User: The target is acylphosphatase: MKIRKHFILTGMVQGVGLRYRAQHLARLLQLTGWVKNTWDGCVELELQGREEEISSFLDRLSMGNFIRIEGVEAKDVPVIEENGFHVKG

The starting design is a 63-residue minibinder: MRLEIFVPPEEAARAYARMRRVFYRELARAKPGEVLRYRVRVEPERGGYRLRFRLDVEPEEEQ

Folding the sequences together gives this model.
Amino acid sequence: MKIRKHFILTGMVQGVGLRYRAQHLARLLQLTGWVKNTWDGCVELELQGREEEISSFLDRLSMGNFIRIEGVEAKDVPVIEENGFHVKG
Amino acid sequence: MRLEIFVPPEEAARAYARMRRVFYRELARAKPGEVLRYRVRVEPERGGYRLRFRLDVEPEEEQ
Repeated sequence: MKIRKHFILTGMVQGVGLRYRAQHLARLLQLTGWVKNTWDGCVELELQGREEEISSFLDRLSMGNFIRIEGVEAKDVPVIEENGFHVKG
Repeated sequence: MRLEIFVPPEEAARAYARMRRVFYRELARAKPGEVLRYRVRVEPERGGYRLRFRLDVEPEEEQ
């Protein structure tokens, strides 16, 4: 079943290769969505796909060198028609 | 939910992974209209690590 979630990630998440790693993991796990840096030092992320792959994505994202995810805010959002995974900023 | 534990160095990775599994379980169970908030801090202390974990599920704010 396809679901979509919105995330705000806090910690050591900007300037550490997170967005590049996110794009790679999304491709590997066949998730769609987007990731961007926010002005206040967080990362905003949306992921769409199977729940198991979304959980795997977050786990593998947290394993990146220099990445330290100290906090996550998460909520469900409506599923949309979407192709690919995009770095928005 | 709040949890604070102190573990020796050889147990830190397992403890951290356990806290993440609790978060992933609650993430999978979250319903539309709920916001899940997760925080974890891992701090070195004499002889090991202190892990502080917080996980809250709250209603999403009104529109």

Where do they meet?

Advisor: The binder's second strand pairs with a target strand, its L36, Y38 and V40 making backbone hydrogen bonds to target A74, V72 and E70. Alongside, the binder's first helix lies against E51, L58 and D59 of a target helix and K5, F7 and V72 of the target's sheet. All structures and binding outcomes here are a model's predictions, not measurements.

User: What does R41E do to this starting baseline?

Advisor: It is predicted to be neutral. R41, on the binder's pairing strand, only grazes target E70, and glutamate makes no lasting contact. The charge reversal seems too peripheral to matter, and the baseline stays.

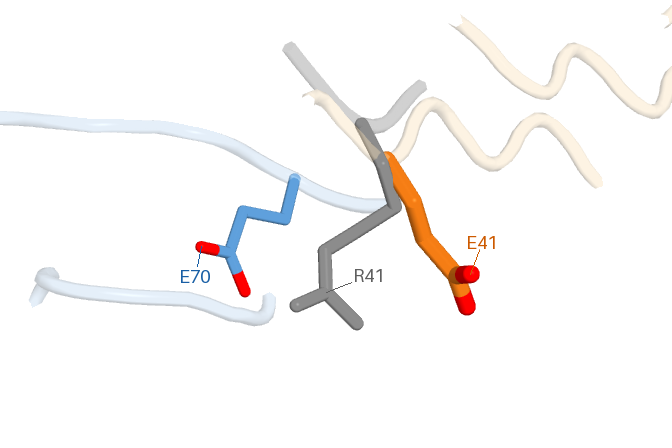
R41E near target E70, with the old side chain gray, the new one orange and the target blue. Only one of the repeated predictions is pictured each time, with dashes for its possible hydrogen bonds; the text goes by what most predictions agree on, which may be fewer bonds.

User: What about R39F with E60Y?

Advisor: The pair is neutral by the model and is not kept. Binder position 39 skims target E70 and G71 with either side chain. In a binder loop, Y60 replaces a salt bridge to target K75 with a hydrogen bond and packing, while binder R41 gains a salt bridge to target E70. These exchanges may roughly balance.

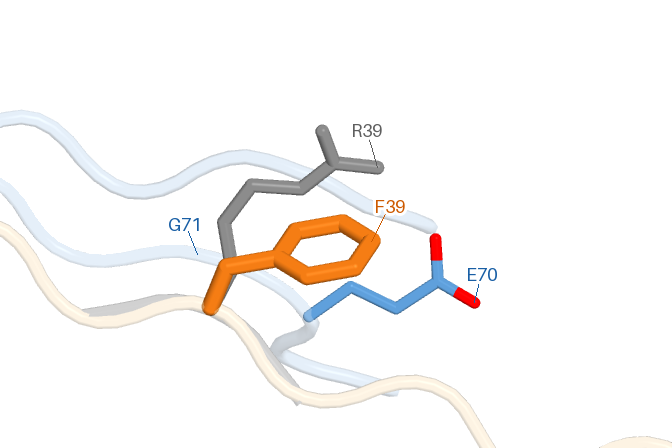
R39F beside target E70 and G71.

User: And V35I with Y38Q?

Advisor: Predicted binding is about the same, so the baseline stands. Binder I35 rests against target E73 as valine does. Binder Q38 loses tyrosine's packing against target V72 but keeps the backbone hydrogen bond, which needs no aromatic ring. The binder helix gains some contacts and loses others.

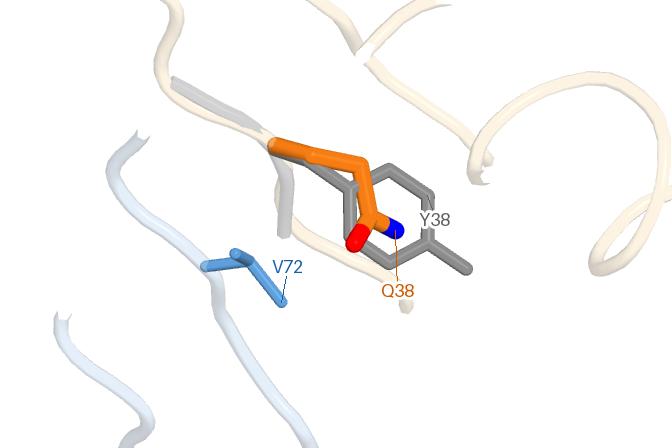
Y38Q beside target V72.

User: How does Y16P fare?

Advisor: The model finds it neutral, and it is not carried forward. Y16, in the binder helix, only brushes target I69, and proline has no steady partner. Proline often disrupts helices, but no cost shows in this prediction.

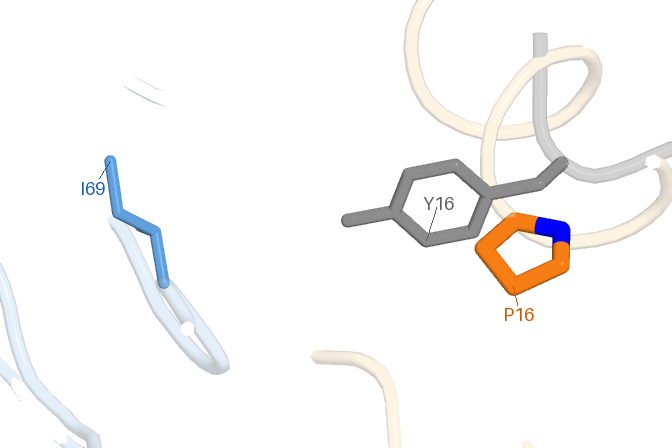
Y16P near target I69.

User: What happens with F23L and L27F?

Advisor: Together they are predicted to be strongly deleterious and are dropped. In the baseline helix, F23 lies against target V72, and L27 against target K5 and F7. The variant has no reliable placement on the target. A ring may fit poorly at 27, but this trial cannot separate the two substitutions.

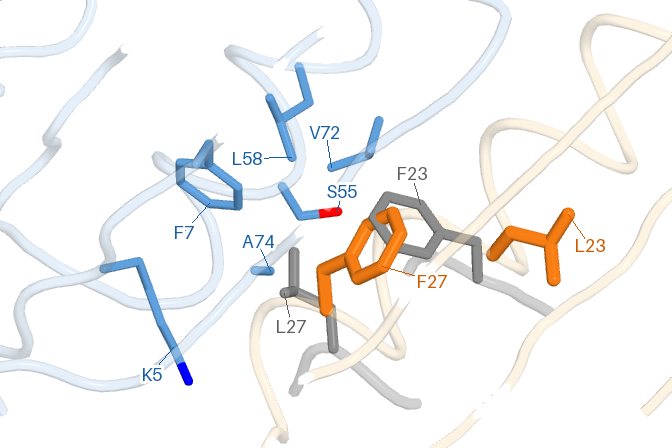
F23L and L27F with target K5, F7, S55, L58, V72 and A74.

User: What does R41N do?

Advisor: It is predicted to be neutral, leaving the baseline in place. Like glutamate, asparagine gives up the faint contact with target E70, again suggesting that this binder side chain contributes little.

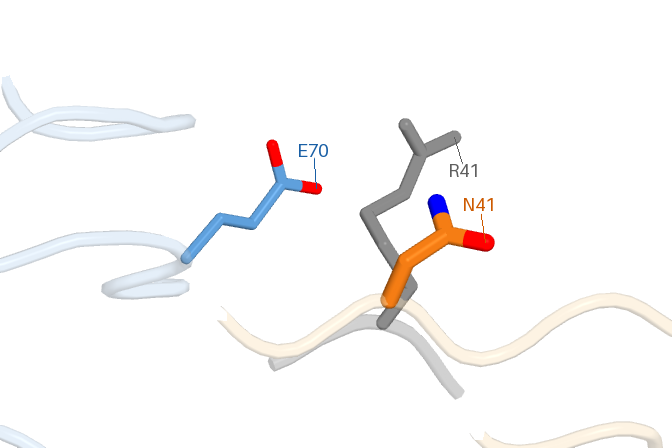
R41N near target E70.

User: And R20L?

Advisor: This variant is less likely to bind, by the model, and is set aside. R20 in the binder helix forms a salt bridge with target D59, whereas leucine only grazes target S62. Losing the charge pair is the likely cost, since leucine has neither arginine's reach nor its positive charge.

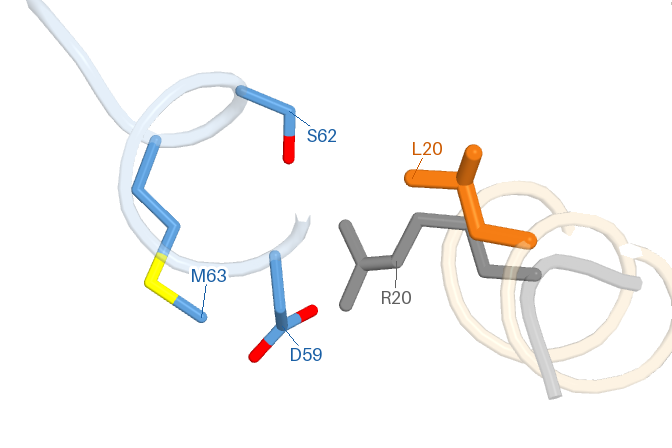
R20L with target D59, S62 and M63.

User: What about L27R?

Advisor: The prediction is strongly deleterious, so leucine stays. Binder L27 nestles against target K5 and F7, with its backbone hydrogen-bonded to that lysine. With arginine, the model cannot place the binder confidently. Plausibly, a positive charge is unwelcome on a partly hydrophobic surface beside a lysine.

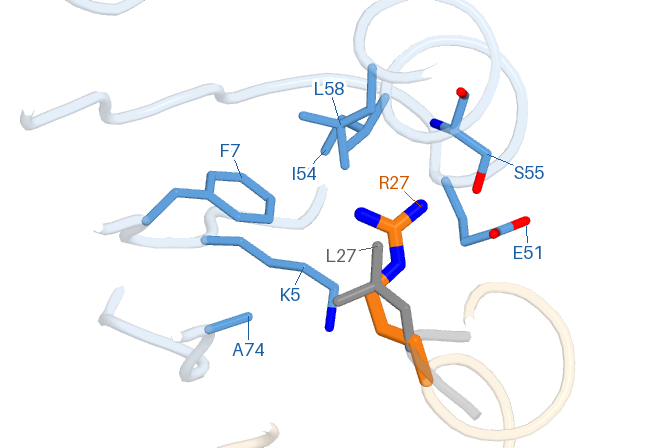
L27R laid onto the baseline pose, with target K5, F7, L58 and their neighbors.

User: How do A28K and L36W fare together?

Advisor: By the model they make binding much less likely, and neither is kept. Binder K28 retains contact with target E51 and adds S55, while binder W36 keeps the backbone bond to target A74. Elsewhere, binder Y24 loses its hydrogen bond to the target D59 backbone, and binder L27 its packing against target K5. The added bulk may disturb the helix's seating, though either substitution could be responsible.

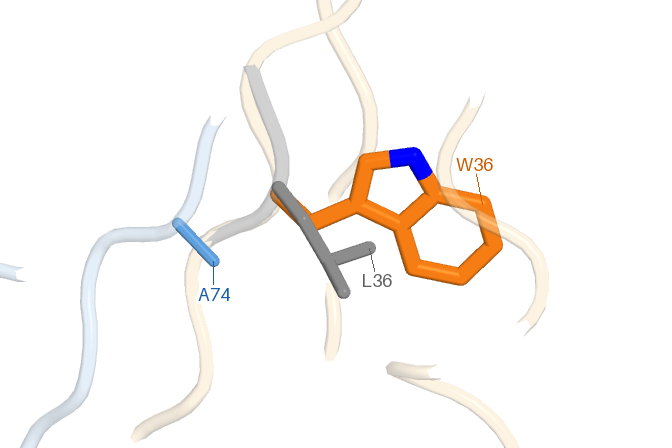
L36W beside target A74.

User: What about R37Y with Y38I?

Advisor: This pair is predicted to be strongly deleterious and is discarded. In the baseline strand, R37 packs and forms a salt bridge with target E73, and Y38 pairs with target V72. The variant has no dependable pose. Since Y38Q is tolerated in an earlier pair, the lost arginine is a suspect, but isoleucine may carry its own cost.

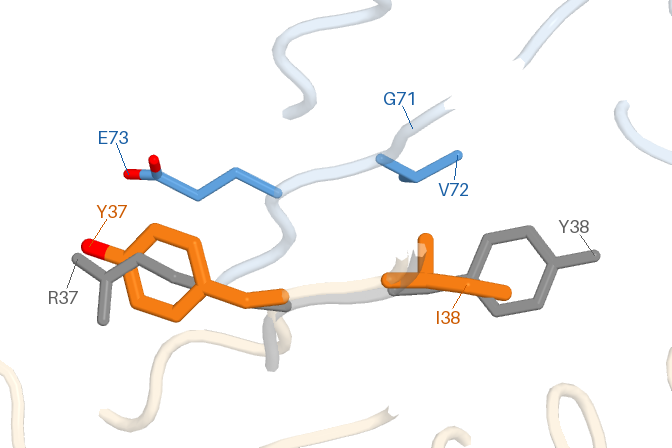
R37Y and Y38I laid onto the baseline pose, with target G71, V72 and E73.

User: And L36V with R39N?

Advisor: The model finds them deleterious, so the baseline holds. Binder V36 preserves the backbone bond to target A74, and binder N39 skims target E70 and G71 as arginine does. The contacts do not explain the decline.

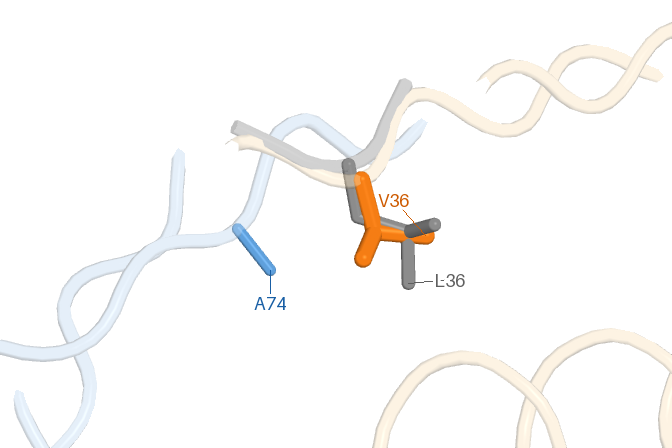
L36V beside target A74.

User: What does A30N do?

Advisor: Its predicted effect is neutral, and it is not adopted. Alanine in this binder loop lightly touches target K5 and D76. Asparagine makes a hydrogen bond to target K5, but the binder L27 backbone loses its own, so one bond may simply replace another.

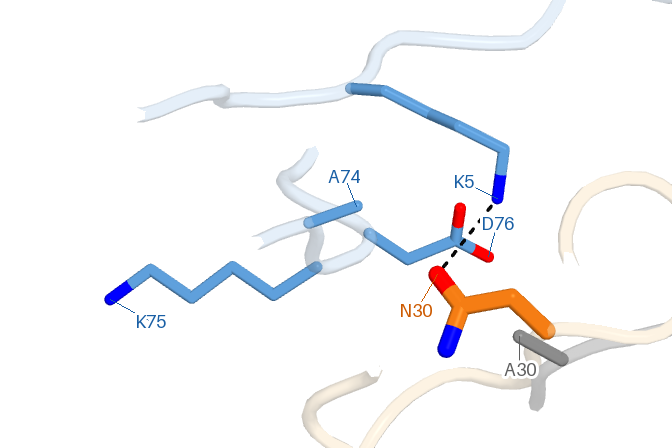
A30N with target K5, A74, K75 and D76.

User: How about L36F with R41I?

Advisor: The variant is about as likely to bind, by the model, and the baseline is unchanged. Binder F36 maintains the backbone bond to target A74, and binder I41 has no stable contact. Packing against target V72 passes from binder F23 to L27. The two helix contacts lost with A28K and L36W vanish here too, so their loss alone is unlikely to explain that earlier decline.

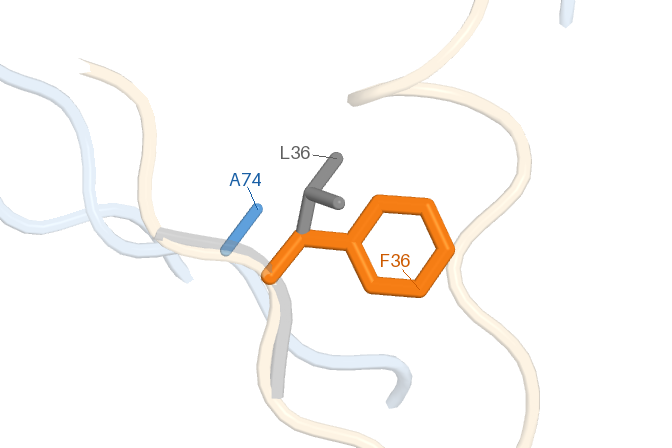
L36F beside target A74.

User: What happens with Y24F?

Advisor: It is predicted to be beneficial and becomes the baseline. Y24 in the binder helix lies against target L58 and D59, hydrogen-bonding to the aspartate's side chain and backbone. Phenylalanine gives up those bonds, keeps the packing and adds target S55, while binder F23 gains target L58. A buried hydroxyl must shed water, so its bonds may not repay that cost, or the plain ring may simply sit better.

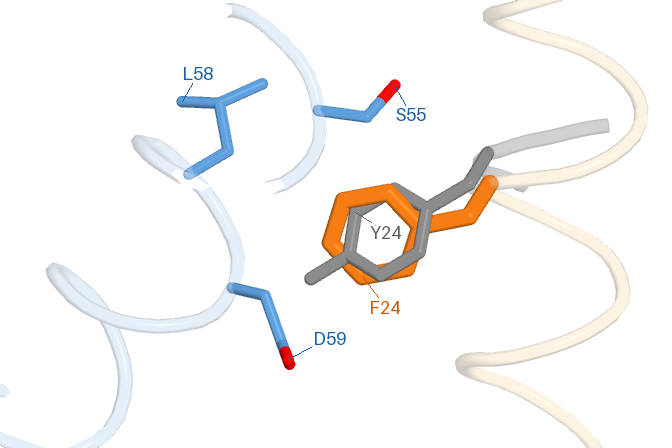
Y24F with target S55, L58 and D59.

User: From there, what do L27H and L36F do?

Advisor: They are strongly deleterious in the prediction and are not kept. Binder H27 hydrogen-bonds to target K5 and S55 and touches L58, but no longer packs against target F7. Binder F36 adds packing with target V72 and A74. Other helix contacts appear, but binder F23 loses target L58 and V72, and binder F24 loses target S55. Because L36F is tolerated in an earlier pair, the polar histidine is the likelier cause, though it is not isolated.

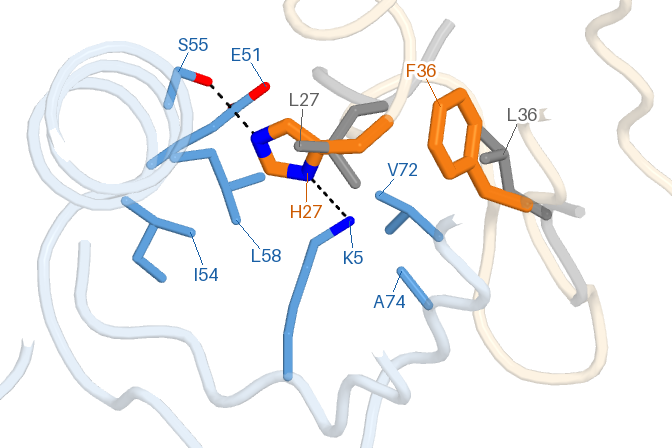
L27H and L36F with target K5, S55, L58, V72, A74 and their neighbors.

User: And A28V with K31E?

Advisor: This design is more likely to bind, by the model, and both substitutions join the baseline. In the binder helix, A28 packs only against target E51. Valine reaches target F7, E51, I54 and S55, and its backbone hydrogen-bonds to target K5. Binder loop position 31 just brushes target D76 with either charge. Binder L27 takes over target V72 from binder F23, which also loses target L58. Valine plausibly fills a hydrophobic space between the target's helix and sheet, but the gain belongs to the pair.

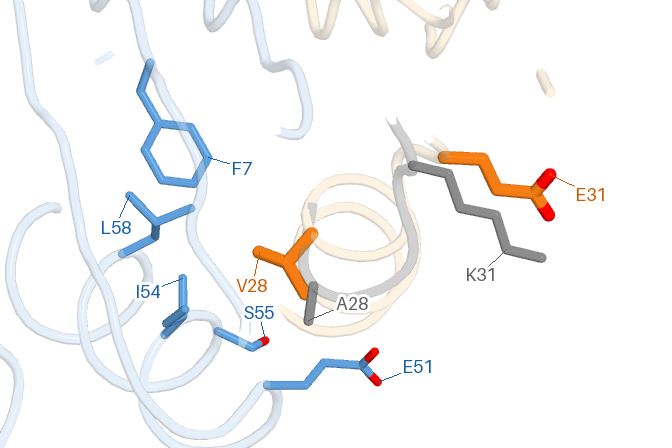
A28V and K31E, with the old binder laid onto the new pose, beside target F7, E51, I54, S55 and L58.

User: What about F24I with E34K?

Advisor: They are predicted to be neutral, and the baseline stays. Binder I24 covers target L58 and D59 as phenylalanine does and adds S55, suggesting that a ring is not essential. Binder strand position 34 only skirts target A74, K75 and D76 either way. Contacts around the adjoining binder loop rearrange without a clear net effect.

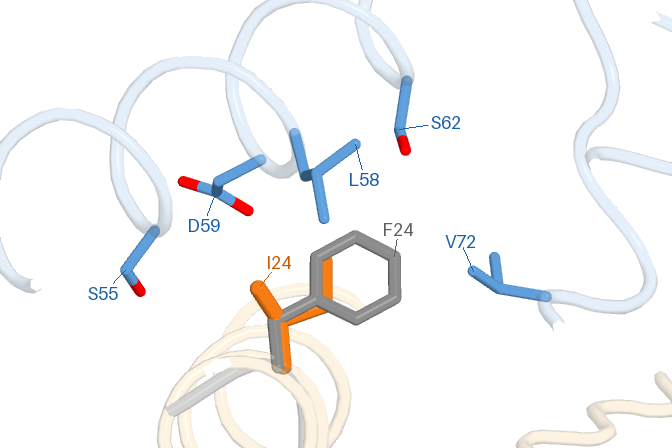
F24I with target S55, L58, D59, S62 and V72.

User: Which design comes out best overall?

Advisor: The one carrying Y24F, A28V and K31E, which by the model is far more likely to bind than the start and has a confidently predicted interface.

Its sequence is: MRLEIFVPPEEAARAYARMRRVFFRELVRAEPGEVLRYRVRVEPERGGYRLRFRLDVEPEEEQ

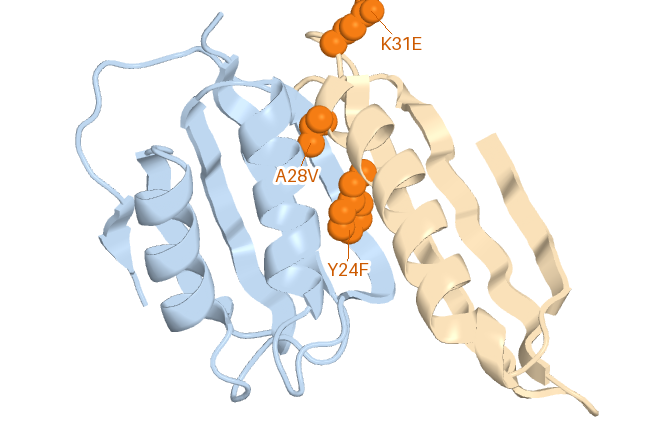
The final complex, with the target pale blue, the binder pale orange and the substituted side chains as orange spheres.

User: What does this target want from a binder?

Advisor: The predictions favor a paired strand beside a helix with a nonpolar face. Binder positions 36, 38 and 40 supply backbone bonds to target A74, V72 and E70. On the helix, they favor a hydrophobic residue at 24 against target L58 and D59, with phenylalanine preferred to tyrosine. Leucine suits 27, finally contacting target V72 and A74, and valine at 28, introduced alongside E31, meets target F7 and I54.

Complementary charges surround this core: binder R20 and R21 pair with target D59, binder R29 with target E51, binder R37 with target E73, and binder E60 with target K75. Of these, only R20 is supported by a single substitution. Binder positions 16 and 41 appear tolerant.

The predictions disfavor leucine at 20 and arginine at 27, and every tested variant replacing L27 fares much worse. They also disfavor the pairs A28K with L36W, R37Y with Y38I, and L36V with R39N. Overall, they favor well-fitting nonpolar side chains at the center over extra hydrogen bonds there, with salt bridges kept around the rim.